Interviewer: The target is the transcriptional regulator BlaI from Arachnia propionica: MMARGELERQVMVLLWRAGEPLTVADVQGLLIRDRDLAYTTVMTVLDRLAKKGLARRERRGRAWCYEPTDPQSVVLAREMAGLLRDVPAEVRDEALRLLSESLSLPSPTP

The starting binder is a nanobody: DVQLVESGGGLVQPGGSLRLSCAASESIFRFGAMAWYRQGPGEQRELVAVIASKGLTGYADSVKGRFTISRDNAKNMVYLLMSNLRPEDTAVYYCNRVYGEPWGQGTQVTVSS

This is the structural model for those sequences.
């Protein structure tokens, strides 16, 4: 259930950060023309995310709005678990130890 | 009833600051993200900053770190705080719903030494 493509990832980040359901126009505006994205392109991406179960669509007044199905932490944890599913336990445990140490390491020297 | 009134523009030296204001009718303001656009001489209107109802923001790369969009939902106001202004920021600035019409008159910002 991992988002695919850079545009799908960017859209999911917007949906998680918004804290509210967003219309297609809202998402299009928040992406701020890094690319020349048509409304229909953004709508197609949002509908694809909904088909994948990463977003859900709800009617709000006259417009369809989209929001994440799950919090980002849940989706991230699910993706990480998937990466670890088929590795030997000793490899998994060492990888988790190294990750934990990496996250605790001091910032780069200024 | 469709009213978008931009204000706060003016002449400012490079490095200066201005705060633009936008009064919008409740019907425009109620439903979705609001945005600031600008149109320089001979240019097409471009999106500068966006703010969703609950405060998520987006900025064009050319203004990121220098401009701050904000909104006051109780007063139906949108603001653009512009800092460290450069001559290339010279434009007529407009507010609207994202991809909305019609447009207000805008407010002129001129950055010149």
């Amino acid at each position: 259930m991992m988002a695919r493509g850079e545009l799908e990832r960017q859209v999911m980040v917007l949906l998680w950060r918004a804290g509210e359901p967003l219309t297609v126009a809202d998402v299009q505006g928040l992406l701020i023309r890094d690319r020349d994205l048509a409304y229909t392109t953004v709508m197609t991406v949002l509908d694809r995310l909904a088909k994948k179960g990463l977003a859900r669509r709800e009617r709000r007044g006259r417009a369809w709005c989209y929001e994440p199905t799950d919090p980002q932490s849940v989706v991230l944890a699910r993706e990480m678990a998937g990466l670890l599913r088929d590795v030997p336990a000793e490899v998994r445990d060492e990888a988790l130890r190294l990750l934990s140490e990496s996250l605790s390491l001091p910032s780069p020297t200024p | 009833d469709v009213q978008l009134v931009e204000s706060g523009g003016g002449l400012v030296q490079p490095g200066g600051s201005l705060r633009l204001s936008c009064a919008a009718s409740e019907s425009i303001f109620r439903f979705g993200a609001m945005a600031w656009y600008r149109q320089g001489p001979g240019e097409q209107r471009e999106l500068v900053a966006v703010i969703a109802s609950k405060g998520l923001t987006g900025y064009a790369d050319s203004v990121k770190g220098r401009f701050t969009i904000s909104r006051d939902n109780a007063k139906n106001m949108v603001y653009l705080l512009m800092s460290n202004l450069r001559p290339e920021d010279t434009a007529v600035y407009y507010c609207n719903r994202v991809y909305g019409e019609p447009w207000g008159q805008g407010t002129q910002v001129t950055v010149s030494s």

Where do they meet?

Designer: Mainly on a helical surface of the target and its adjoining loops. In the binder's CDR2, Val50 and Leu56 cover a largely nonpolar patch around target Leu30, while the backbone at positions 53 and 54 hydrogen-bonds to target Glu20. Framework Leu47 lies against target Gly29 and Ile32, and Ala33 in CDR1 meets target Asp26. In CDR3, Val98 and Tyr99 rest on target Ala25 and Gln28, respectively.

Numbering runs sequentially along each chain, without an antibody scheme. Every structure and binding outcome here comes from computation, not measurement.

Interviewer: What does S53R in CDR2 do?

Designer: It is predicted to bind more tightly and becomes the current lead. The backbone hydrogen bond to target Glu20 is unchanged, so the contacts alone don't explain the gain. Arginine's positive charge may complement that glutamate.

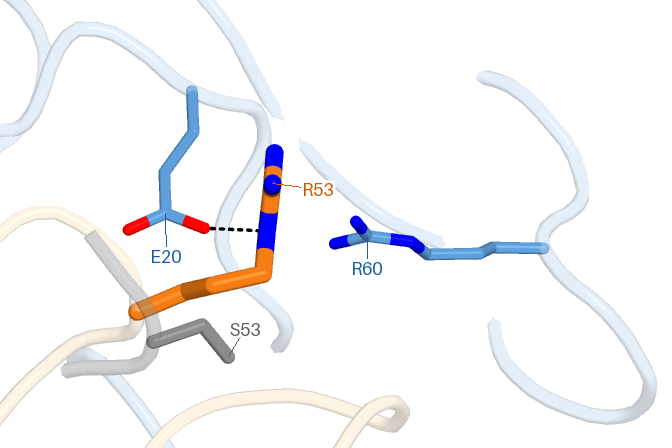
S53R near target Glu20 and Arg60, with the old side chain gray, the new one orange and target residues blue. In every panel, a dashed line is a polar contact in that particular model; the text counts only contacts that most of the models share.

Interviewer: And R53P with G58L, both in CDR2?

Designer: That pair is computed to be very unfavorable, and the model cannot place the binder reliably. Proline lacks a backbone NH and could disturb the bond to target Glu20. Leucine may crowd target Leu30 and Ile32, which glycine only grazes. Either could be responsible.

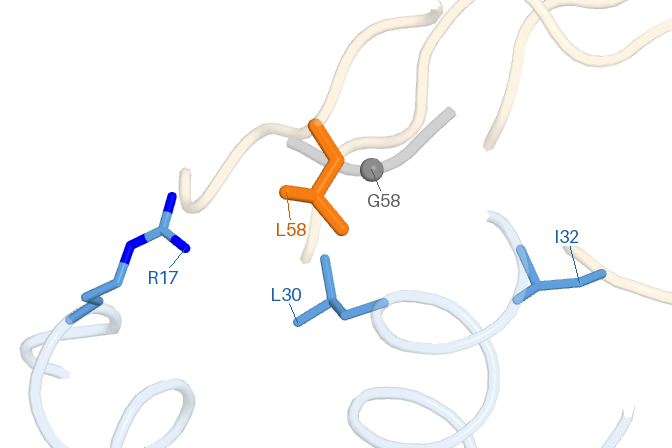
G58L with target Arg17, Leu30 and Ile32.

Interviewer: What about V98W in CDR3?

Designer: By the model, it is far less likely to bind. Valine sits against target Ala25, whereas tryptophan yields no dependable pose. Its large ring probably cannot fit so close to the helix.

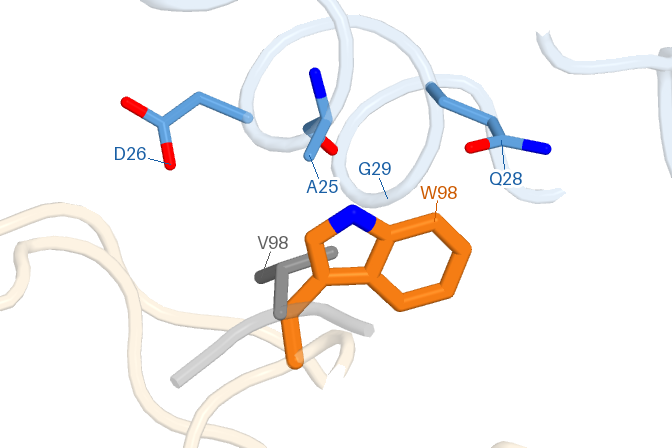
V98W with target Ala25, Asp26, Gln28 and Gly29.

Interviewer: Suppose R30W in CDR1 accompanies Y99F in CDR3.

Designer: Predicted binding is about the same, so neither is kept. Binder position 30 has no consistent target contact with either side chain. Phenylalanine leans on target Gln28 as tyrosine does, suggesting the hydroxyl adds little in this design.

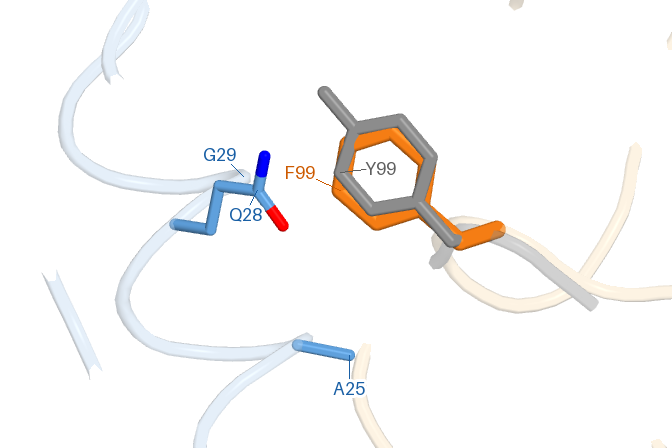
Y99F with target Ala25, Gln28 and Gly29.

Interviewer: How does F31L in CDR1 fare with G58S?

Designer: The combination is computed to be favorable, and both join S53R in the current lead. Where glycine hardly reaches the target, Ser58 fits against Leu30 and Ile32 and hydrogen-bonds to the Leu30 backbone. Binder position 31 makes no lasting contact before or after. Serine offers the more visible explanation, though its effect isn't isolated.

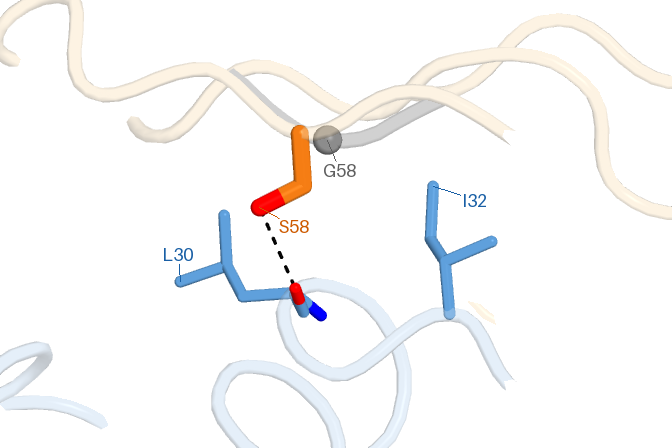
G58S with target Leu30 and Ile32.

Interviewer: What happens with S58Y?

Designer: It is predicted to bind much more weakly. Serine's snug contact with target Leu30 and Ile32 gives way to an uncertain pose. Tyrosine also has a hydroxyl, but carries it on a ring that is probably too large for this space.

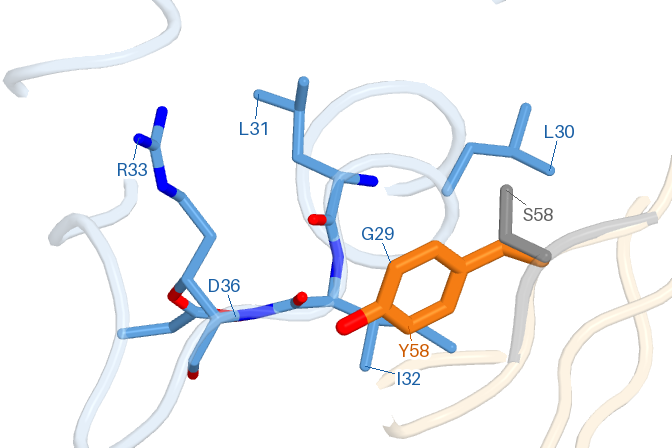
S58Y overlaid on the earlier design's pose, with target Gly29, Leu30, Ile32 and Asp36.

Interviewer: Take R53S, K54R, S58G and Y99K together.

Designer: That variant is less likely to bind, by the model. Ser53 keeps the backbone bond to target Glu20 but loses a salt bridge that Arg53 makes in the current lead. Gly58 gives up serine's hydrogen bond and most of its packing, and Lys99 scarcely reaches target Gln28. Arg54 preserves lysine's bonds to target Gly19 and Glu20, so the other three substitutions are likelier causes.

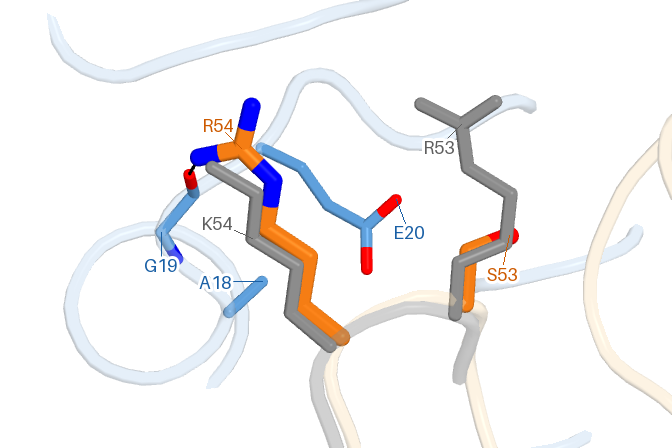
K54R and R53S with target Ala18, Gly19 and Glu20.

Interviewer: And L56A alone, in CDR2?

Designer: Predicted binding is much weaker. Leucine spans target Arg17, Ala18 and Leu30, while alanine reaches only Ala18. The shorter side chain presumably leaves a gap over the nonpolar patch, making Leu56 look like an anchor.

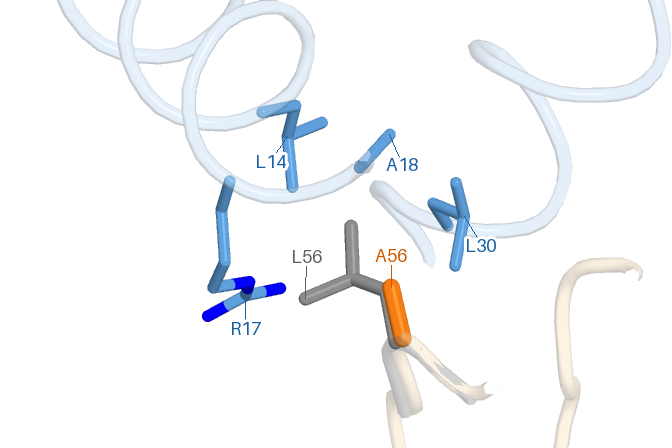
L56A with target Leu14, Arg17, Ala18 and Leu30.

Interviewer: What comes of A52H, L56I, T57S and V98A?

Designer: The set is computed to be strongly unfavorable. The binder adopts a different pose, with His52 hydrogen-bonding to target Arg56 and the backbone of target Thr69, which Ala98 also touches. Binder Ile56 has none of leucine's former contacts, and Ser57 has no stable partner. The new bonds apparently don't compensate for leaving the original patch, but no single substitution can be blamed.

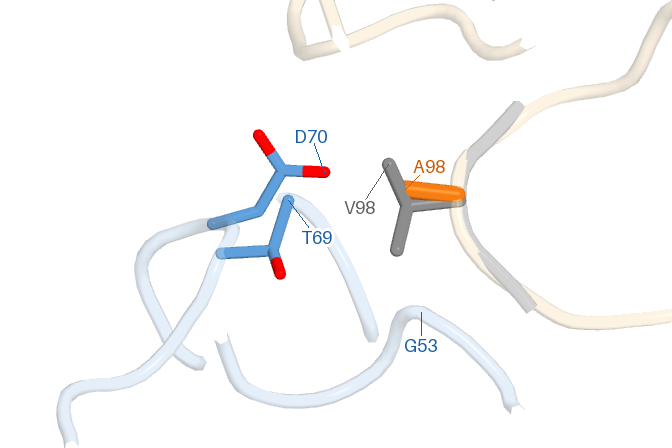
V98A with target Gly53, Thr69 and Asp70, the earlier binder overlaid on the variant's pose.

Interviewer: Consider G32K in CDR1 with V50T, A52N and Y59M in CDR2.

Designer: The model makes this far less likely to bind and finds no convincing pose. In the current lead, Val50 covers target Gly29, Leu30 and Ile32, while the other three residues only brush the target. Enlarging Gly32 or Ala52 could cause crowding, although four simultaneous changes leave the cause open.

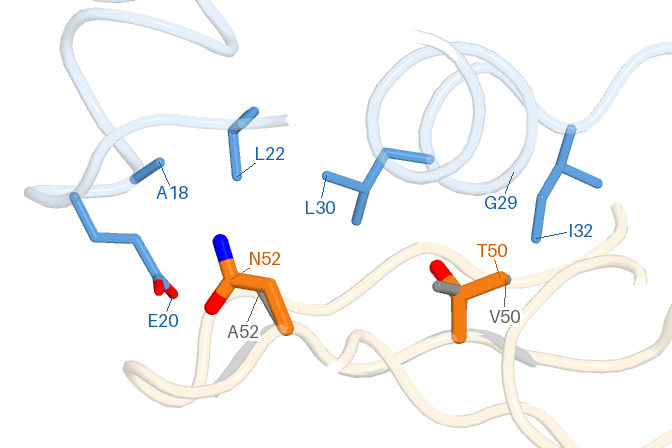
V50T and A52N overlaid on the earlier design's pose, with target Glu20, Leu22, Gly29, Leu30 and Ile32.

Interviewer: How about R53S, L56H, Y59I and Y99I?

Designer: They are predicted to weaken binding greatly, and the binder's placement becomes unreliable. The variant removes the arginine that pairs with target Glu20 and the ring resting on target Gln28. It also puts polar histidine where leucine covers the nonpolar patch. Each is a plausible cost.

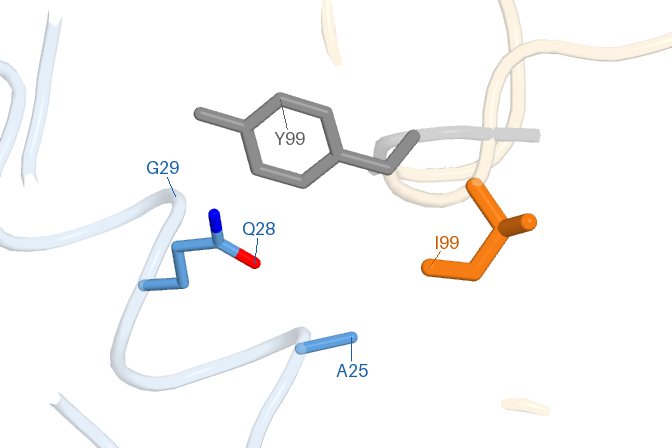
Y99I overlaid on the earlier design's pose, with target Ala25, Gln28 and Gly29.

Interviewer: What does A52K do by itself?

Designer: It is computed to be highly unfavorable. Alanine lightly touches target Glu20 and Leu30, and with lysine no trustworthy pose emerges. A long, charged side chain probably lacks room there, even with a glutamate nearby. Light contact need not mean spare space.

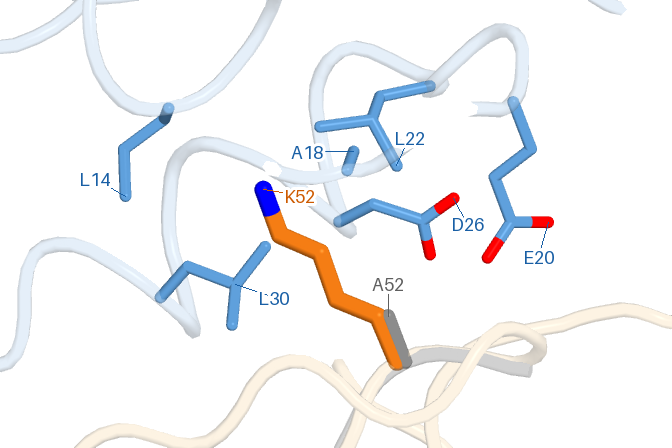
A52K overlaid on the earlier design's pose, with target Glu20, Leu22, Asp26 and Leu30.

Interviewer: And the pair V50T and K54R?

Designer: This variant is predicted to bind more weakly. Thr50 adds a hydrogen bond to the backbone of target Gly29 and still touches Leu30, but loses valine's contact with Ile32. Arg54 repeats lysine's interactions with target Gly19 and Glu20. Trading nonpolar contact for a hydrogen bond may not pay in this setting.

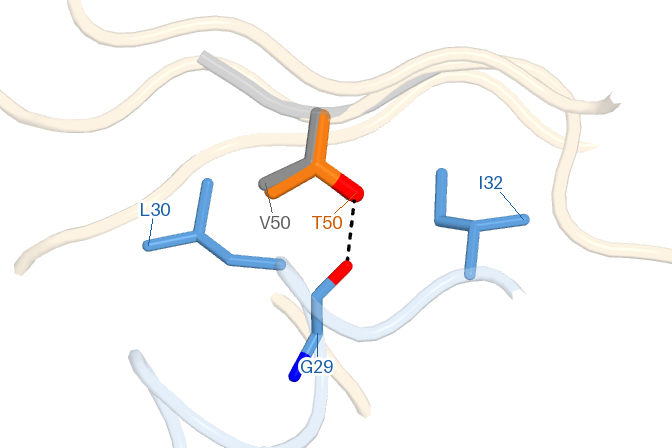
V50T with target Gly29, Leu30 and Ile32.

Interviewer: What if V50T and K54R come with S58A and V98P?

Designer: By the model, that variant is more likely to bind, and all four enter the current lead. Thr50 and Arg54 behave as in the previous variant, so the difference lies with S58A, V98P or both. Ala58 gives up serine's hydrogen bond but stays against target Leu30 and Ile32. Pro98 settles onto target Gly29, which valine was only skimming.

Elsewhere, binder Arg97 gains a salt bridge with target Asp26, and Tyr99 now touches and hydrogen-bonds to target Asp36. Proline's restricted backbone may hold CDR3 in a shape that suits these contacts.

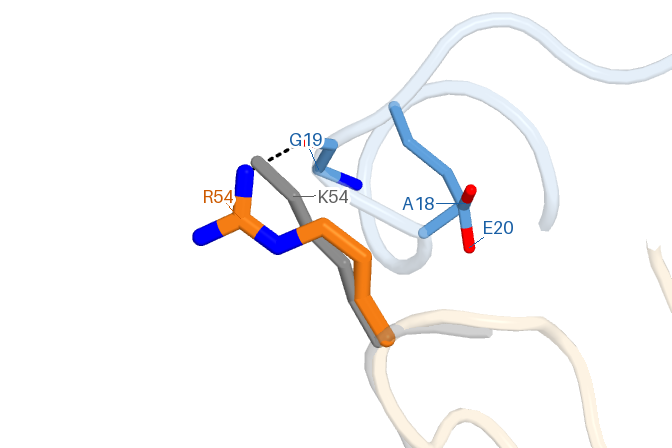
K54R with target Ala18, Gly19 and Glu20.

Interviewer: Where does L56V leave things?

Designer: It is computed to be unfavorable. Leucine now reaches target Leu14 as well as Arg17, Ala18 and Leu30. Valine keeps Arg17 and Ala18 but misses both leucines, suggesting that the position needs length as well as nonpolar character.

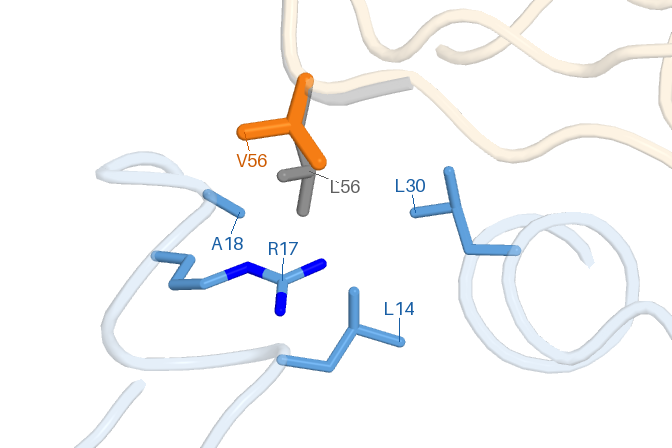
L56V with target Leu14, Arg17, Ala18 and Leu30.

Interviewer: And T50V with R53S, restoring two starting residues?

Designer: Predicted binding is weaker. Val50 cannot make threonine's hydrogen bond to target Gly29. Ser53 keeps the backbone bond to target Glu20 and removes a positive charge near target Arg60, but any relief seems insufficient. Binder Arg54 gains packing against target Gly19, while three contacts with the target disappear: Ala58 with Ile32, Pro98 with Gly29, and Tyr99's hydrogen bond to Asp36. The two substitutions' effects can't be separated.

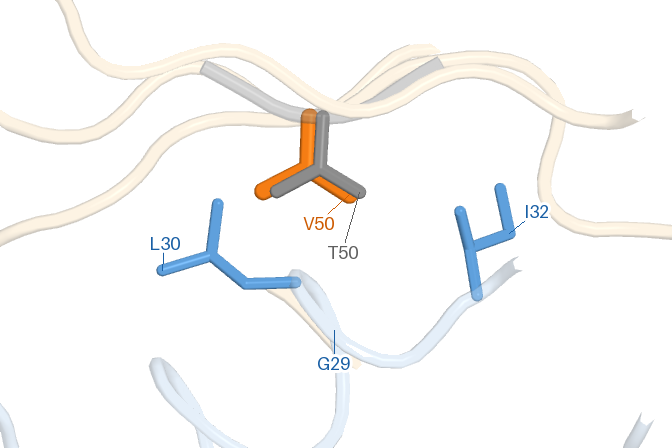
T50V with target Gly29, Leu30 and Ile32.

Interviewer: What about A52L, Y59W, R97K and Y99Q?

Designer: That combination is much less likely to bind, by the model, with no well-defined pose. Leucine may overfill alanine's space beside target Glu20, Leu22 and Leu30. Replacing Arg97 and Tyr99 also puts their interactions with target Asp26 and Asp36 at risk. The contribution of Y59W is unclear.

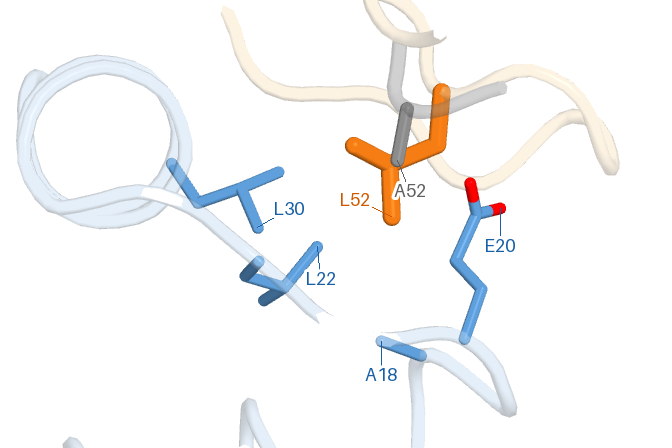
A52L with target Ala18, Glu20, Leu22 and Leu30.

Interviewer: And R54S with Y99R?

Designer: The pair is predicted to bind far more weakly. Ser54 bonds to the backbone of target Ala18 in place of Gly19 and Glu20. Arg99 leaves target Gln28 and Asp36 for Ala25 and Tyr39, forming no salt bridge despite its charge. Binder Leu56 also loses target Leu14, and Ala60 takes over from Ala58 against target Ile32. Disturbing both loops seems to shift the wider fit.

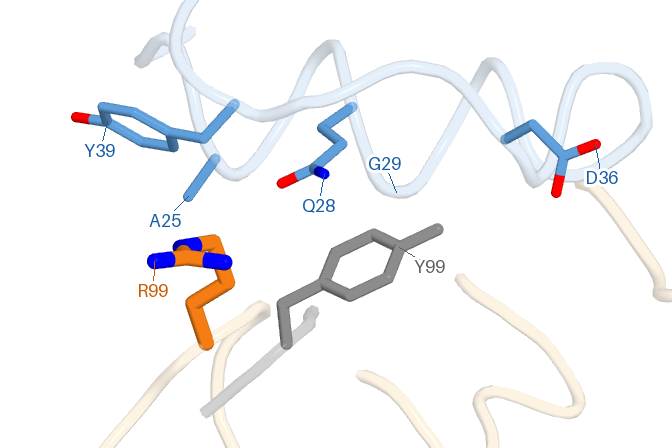
Y99R with target Ala25, Gln28, Gly29, Asp36 and Tyr39.

Interviewer: Which design comes out best overall?

Designer: The one carrying F31L, V50T, S53R, K54R, G58A and V98P relative to the start. It is predicted to bind much more tightly than the starting nanobody, with a confidently modelled interface.

Its sequence is: DVQLVESGGGLVQPGGSLRLSCAASESIFRLGAMAWYRQGPGEQRELVATIARRGLTAYADSVKGRFTISRDNAKNMVYLLMSNLRPEDTAVYYCNRPYGEPWGQGTQVTVSS

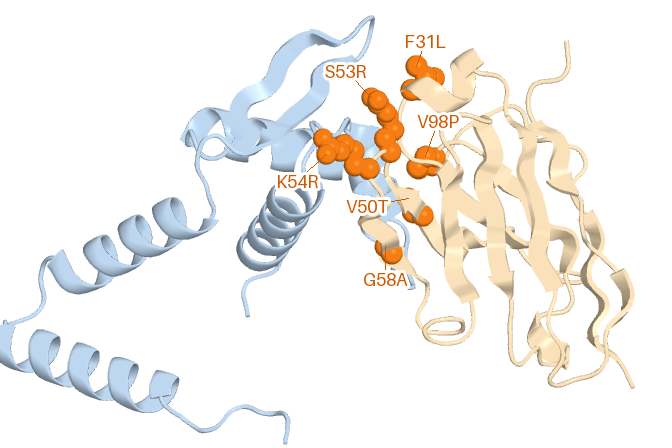
The final complex, with the target pale blue, the binder pale orange and side chains that differ from the start as orange spheres.

Interviewer: What does this target want from a binder?

Designer: The predictions favor nonpolar coverage of the patch around target Leu30, bordered by polar contacts. Binder Leu56 has the clearest support, since both shorter replacements fare worse. Leu47 covers target Gly29 and Ile32, and a small alanine or serine at binder position 58 fits against Leu30 and Ile32.

At the target's Glu20 loop, they favor arginine at binder position 53 and lysine or arginine at 54, with the backbone hydrogen bonds preserved. Binder Ala33 and Arg97 engage target Asp26, while an aromatic ring at 99 rests on Gln28, with tyrosine also able to bond to Asp36. Thr50 and Pro98 are supported only as part of a combination.

The changes to avoid, by the model, are shortening Leu56, putting lysine at 52, and placing bulky rings at 58 or 98, where the target appears to leave room only for compact side chains.